Scientist: The target is a phage protein from Betaproteobacteria, possibly a single domain of it.

Target sequence: MSSYYVVSVNHTHRRHKYITFWRPDDRGYCWALSNAGKYAEANIRAHLGYYNSGCSSIAVRCQIVDPLGVAPIPGHHDFDAGPVVENTRANWKVLLANMVTQPQYKPHPLFKGARRAEWEMA

Starting nanobody, numbered sequentially: EVQLVESGGGLVQAGGSLRLFCAASGFTISNAVMAWLRQAPGKRREWVALILGDGDTYYADSVKDRFTISRDNAKNTVSLQMNSLKPEDTAIYFCARTDDSGRYLWGQGTQVTVSS

This is the structural model for those sequences.
């Protein structure tokens, strides 16, 4: 049975170094994958408009996300000891290509180099 | 016991090519998500190539169109063909697998040194 991370599209800001994930049980956000919630596929698919809305969140299998993880900056956060996913075009490309299903709203992630006109055209 | 063992590293001139191999034992790679990562001195480990269970591949921008990841199910190996090598590609290269729970397994690594 596949486990999923939930990626926060709307709480990953252009200048953030790391992509933001949901903590377990919808209890907030984190950068470190070791603190991120691993959501059951059945739960994700039962509530797609919440976990995979596209505009706020996307759900991606853990086995796809984990290879993207890198060590965080040393000494920065003692309670966030696990790997982080850098906020880059390449990492978003992998995440967007591997959402659990096509979301209702097209994701417009913000990262360094993302153009507002390209990402915000209606 | 599950293991990944990297090989094929060495010293190569800039512009040259090298092929890395990753031998898996204790599990089959045929449906696994497999990756190549690298770590240069003083830098963090970064992913360079990913191959999904269905065969789809992804590459970091820094290596796209120069590196090719592939899988040989008969030999239970993953390989990384590296062309047009640059001094910036100098690193220890690691082969990695993740499971459905997101646990990460990787090998000891193989050194690639690209001289200018």

Colleague: All structures here, and all verdicts on whether binding rises, falls or holds, are computed rather than measured.

Scientist: The first step combines V33I in CDR1 with S101N and R103N in CDR3. Is it predicted to improve on the starting design?

Colleague: No, they are roughly equal, so the start remains the incumbent. Isoleucine rests against the target's Q63 just as valine does. Position 101 loses its backbone hydrogen bond to the target's K38, and 103 its faint contact with D66, at no evident net cost.

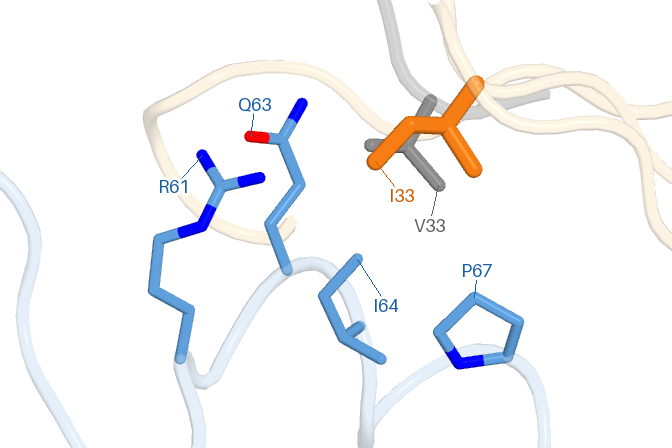
V33I beside target residues R61, Q63, I64 and P67, with the old side chain gray, the new one orange and the target's residues blue. Throughout, dashed lines are the polar contacts of just the one model drawn; the text goes by what most predictions agree on, which may be fewer bonds.

Scientist: Does L52H in CDR2, with T98L and Y104W in CDR3, enhance predicted affinity?

Colleague: No, it is diminished, and the variant cannot be placed reliably. In the incumbent, L52 lies against the target's I64, Y104 against D66 and P67, and T98 hydrogen-bonds to the backbone of Q63. Leucine lacks threonine's hydroxyl, but any of the three swaps could be responsible.

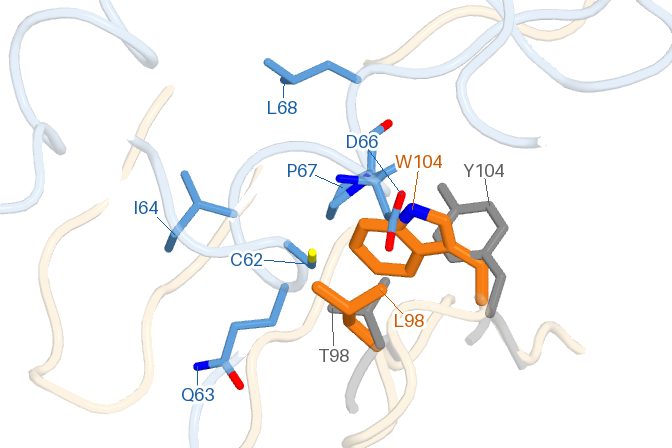
Y104W and T98L laid onto the incumbent's pose, near target residues Q63, D66 and P67.

Scientist: Is the Y58M variant, changed only in CDR2, expected to bind more tightly?

Colleague: No, predicted binding is weaker, with no dependable pose. The binder's Y58 covers V94 and A97 on a target helix and hydrogen-bonds to N98. Flexible methionine offers neither the flat ring nor the hydroxyl, and either loss might matter.

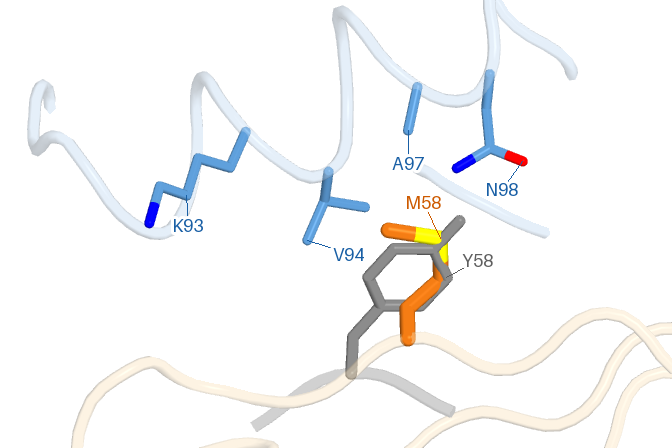
Y58M beside target residues K93, V94, A97 and N98.

Scientist: Would A35K in CDR1, plus D99P and D100I in CDR3, help or hurt?

Colleague: Hurt, by prediction, and the docking becomes uncertain. The original residues only graze the target: A35 at P67, D99 at Q63, and D100 around the N-terminus, C62 and Q63. Lysine may crowd a small space, or proline distort the loop, but their effects cannot be separated.

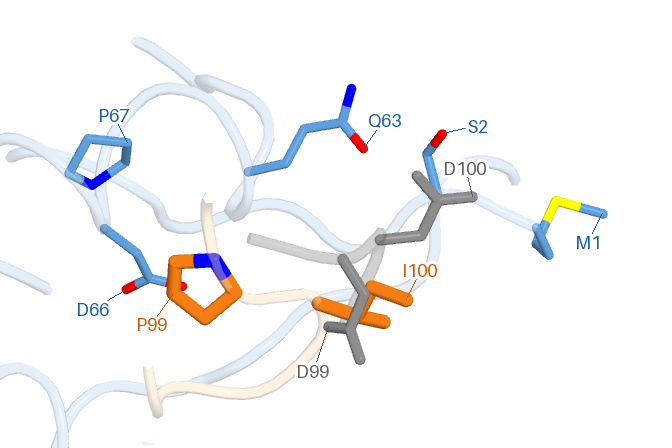
D100I and D99P laid onto the incumbent's pose, near target residues M1, S2 and Q63.

Scientist: How do D100E, S101N and Y104A, all in CDR3, rate for predicted affinity?

Colleague: Positive, most likely, and this becomes the incumbent. E100 brushes the same target residues as aspartate, and N101 keeps the backbone bond to K38. A104 gives up tyrosine's contacts with D66 and P67, while the binder's W47 loses touch with A90. The contacts don't explain the gain, but that tyrosine appears dispensable here.

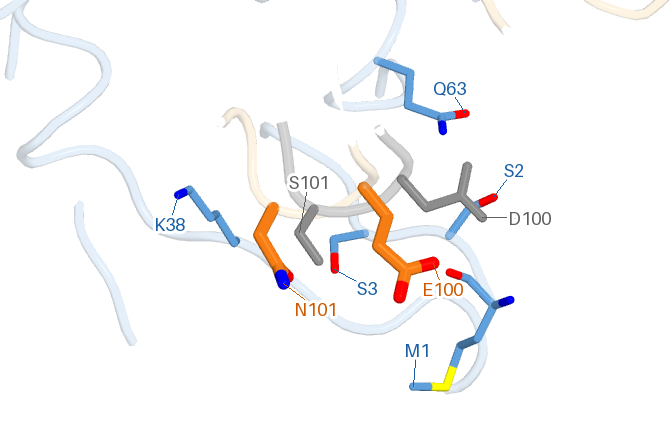
D100E and S101N near target residues M1, S2, S3, K38 and Q63.

Scientist: Is D54N in CDR2 a predicted improvement on the new incumbent?

Colleague: Yes, an improvement, and it is carried forward. Neither residue holds a lasting contact with the target, though the binder's W47 regains A90. Removing a negative charge may act indirectly, through the loop's shape or electrostatics.

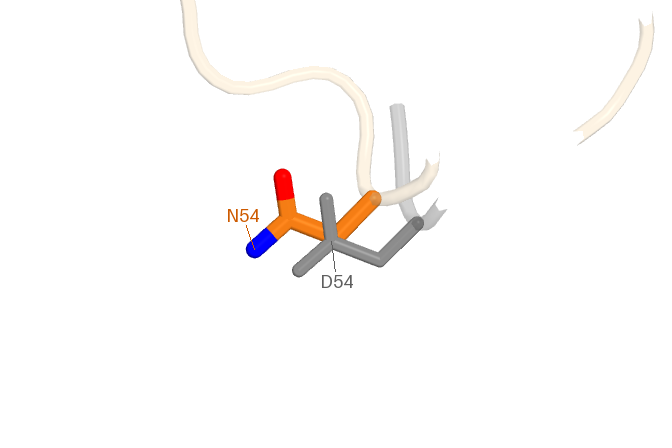
D54N, with no target residue close enough to be drawn.

Scientist: Do L52H and Y58Q in CDR2, with G102Y in CDR3, enhance computed affinity?

Colleague: No, it is greatly diminished, and no trustworthy pose emerges. Two residues that cover the target's hydrophobic I64, V94 and A97 become more polar, while a glycine skimming D66 becomes bulky. Each is a plausible culprit.

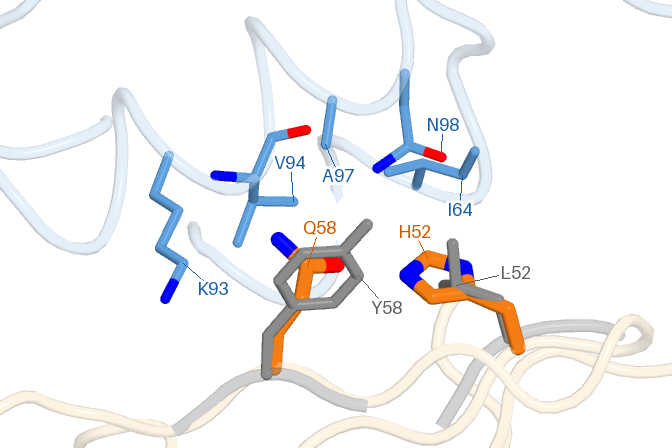
Y58Q and L52H laid onto the incumbent's pose, near target residues I64, V94, A97 and N98.

Scientist: Does L52F alone make the modelled binding tighter?

Colleague: No, far weaker, and the binder's placement is unresolved. Phenylalanine is hydrophobic like leucine, so greasiness alone seems insufficient beside the target's I64. I infer that the site depends on leucine's size and shape.

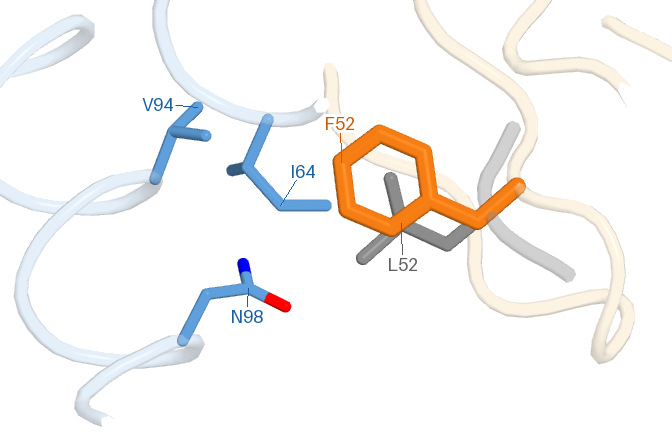
L52F beside target residues I64, V94 and N98.

Scientist: Would Y58F and Y59F together, in CDR2, help or hurt the predicted interaction?

Colleague: Help, and both join the incumbent. F58 loses the hydrogen bond to the target's N98, but still covers V94 and A97 and now meets K93. F59 grazes A90 as tyrosine does. Neither swap can take sole credit, but alongside Y58M this suggests that the ring at 58 matters more than its hydroxyl.

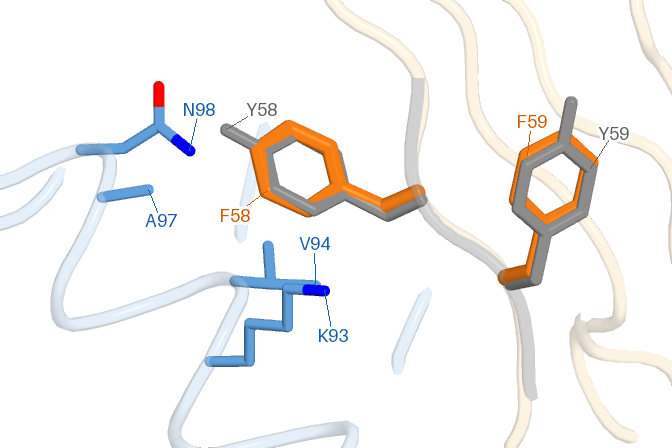
Y58F and Y59F, with target residues K93, V94, A97 and N98.

Scientist: How does F58P rate for predicted affinity?

Colleague: Strongly negative, most likely, with no convincing pose. Proline removes the ring that lies across the target's K93, V94 and A97. It also lacks a backbone NH, so it may disturb the binder's strand as well.

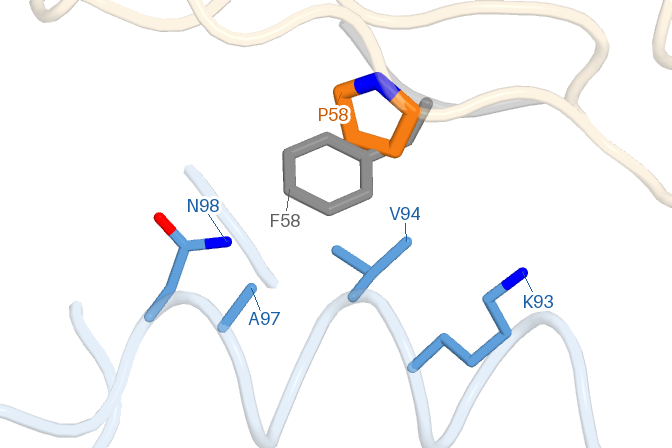
F58P beside target residues K93, V94, A97 and N98.

Scientist: Is R103K in CDR3 predicted to beat the incumbent?

Colleague: Yes, it is an improvement and is kept. Neither side chain engages the target consistently, but its neighbors gain contacts. The binder's T98 adds a backbone hydrogen bond to Q63, E100 settles against M1, and N101 hydrogen-bonds to S3. Lysine keeps the positive charge with a smaller tip, perhaps letting the loop seat better.

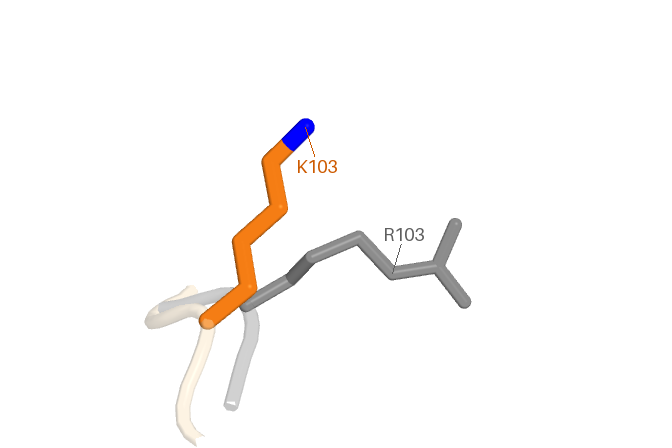
R103K, with no target residue near enough to be shown.

Scientist: Does N101R, in the same loop, enhance predicted affinity?

Colleague: No, it is diminished, so asparagine stays. N101 hydrogen-bonds to the target's S3 and, through its backbone, to K38, whereas arginine merely brushes K38. The new T98 backbone bond and the E100 contact with M1 also vanish, although F58 picks up K93 again. A long, positive side chain probably sits poorly beside that target lysine, K38.

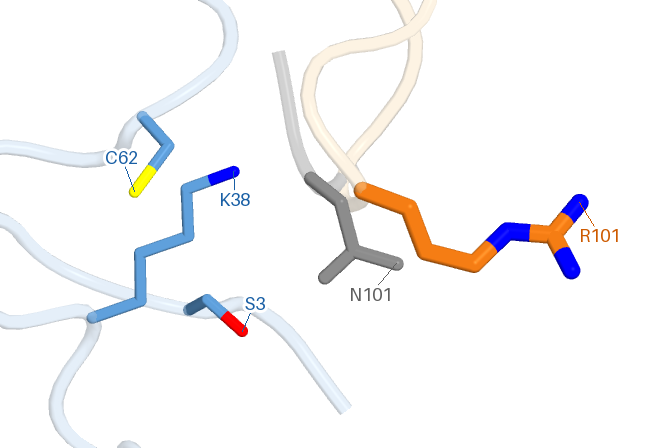
N101R beside target residues S3, K38 and C62.

Scientist: With I29V in CDR1 and the reversions F59Y and E100D, is binding expected to be tighter?

Colleague: No, it is predicted to be weaker. Position 29 stays clear of the target, and 59 still grazes A90. D100 trades M1 for contact with S2 and a hydrogen bond to Q63, but the binder's T98 loses its backbone bond to Q63 and N101 its bond to S3. One new bond may not repay a loosened loop, though no swap is isolated.

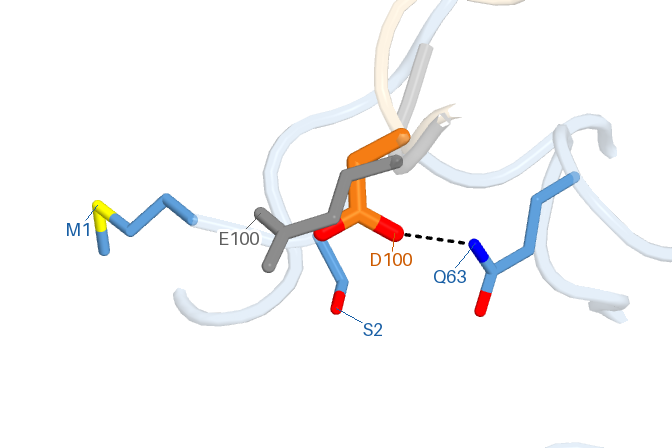
E100D beside target residues M1, S2 and Q63.

Scientist: Would L50Q and F58L in CDR2, with E100L in CDR3, help or hurt?

Colleague: Hurt badly, by prediction, leaving the pose undetermined. The incumbent's L50 nestles against the target's P67 and V94, a nonpolar patch where glutamine's amide would probably be unwelcome. The ring at 58 and the glutamate beside M1 go too, so the blame cannot be assigned.

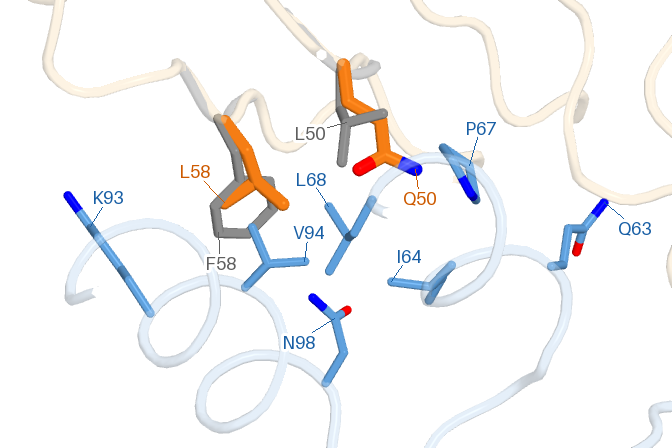
F58L and L50Q laid onto the incumbent's pose, near target residues P67, K93 and V94.

Scientist: How does G102F in CDR3 rate for computed affinity?

Colleague: Strongly negative, most likely. Glycine only skims the target's C62, Q63 and D66, while phenylalanine presses against K38 and D66. Yet the backbone bonds from the binder's T98 to Q63 and from N101 to K38 both break. The loop seems to need glycine's smallness or flexibility more than the added contact.

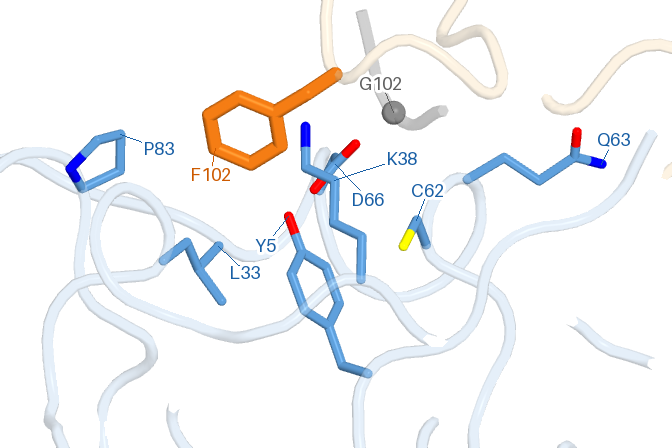
G102F among target residues including K38, C62, Q63 and D66.

Scientist: Are L52I in CDR2 and T98D in CDR3 together a predicted improvement?

Colleague: No, a large step backward, with no reliable placement. Isoleucine branches nearer the backbone than leucine, changing the shape offered to the target's I64. Aspartate puts a charge where threonine hydrogen-bonds with Q63 and leans on P67. Either could be the cause.

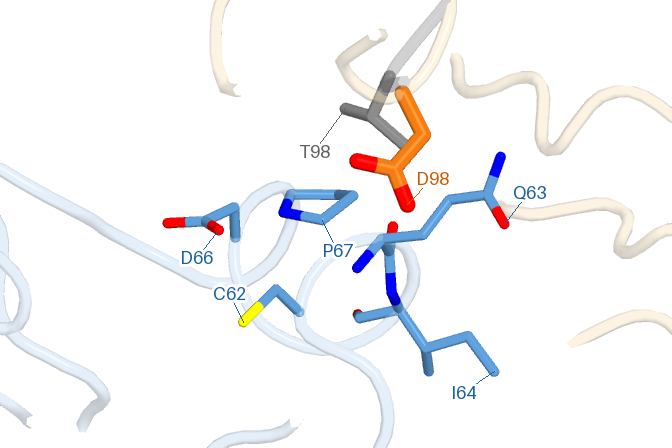
T98D laid onto the incumbent's pose, near target residues Q63, D66 and P67.

Scientist: Which design comes out best overall?

Colleague: The incumbent formed by R103K, which also carries D54N, Y58F, Y59F, D100E, S101N and Y104A. It is predicted to bind far better than the start, with a confidently modelled interface.

Final sequence: EVQLVESGGGLVQAGGSLRLFCAASGFTISNAVMAWLRQAPGKRREWVALILGNGDTFFADSVKDRFTISRDNAKNTVSLQMNSLKPEDTAIYFCARTDENGKALWGQGTQVTVSS

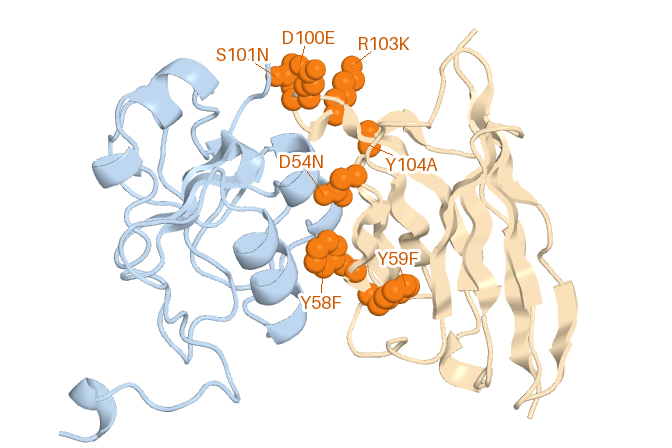
The final complex, with the target pale blue, the binder pale orange and side chains that differ from the start as orange spheres.

Scientist: What does this target want from a binder?

Colleague: The predictions favor nonpolar cover for its helices: the binder's V33 against Q63, L50 against P67 and V94, L52 against I64, and an aromatic ring at 58 over V94 and A97. Two framework residues also carry the interface, though neither is varied. W47 covers L68, A90 and V94 and hydrogen-bonds to N91, while R44 meets V70 and A71 and forms a salt bridge with E86.

In CDR3, they favor a loop that keeps its hydrogen bonds, with threonine at 98 bonding to Q63, asparagine at 101 to S3 and K38, and glutamate at 100 lying against M1. Glycine at 102 is preferred, as are lysine at 103 and asparagine at 54, both apparently acting indirectly. The predictions argue against reshaping L52, losing the ring at 58, putting arginine at 101, or adding bulk at 102, even when that bulk touches more of the target.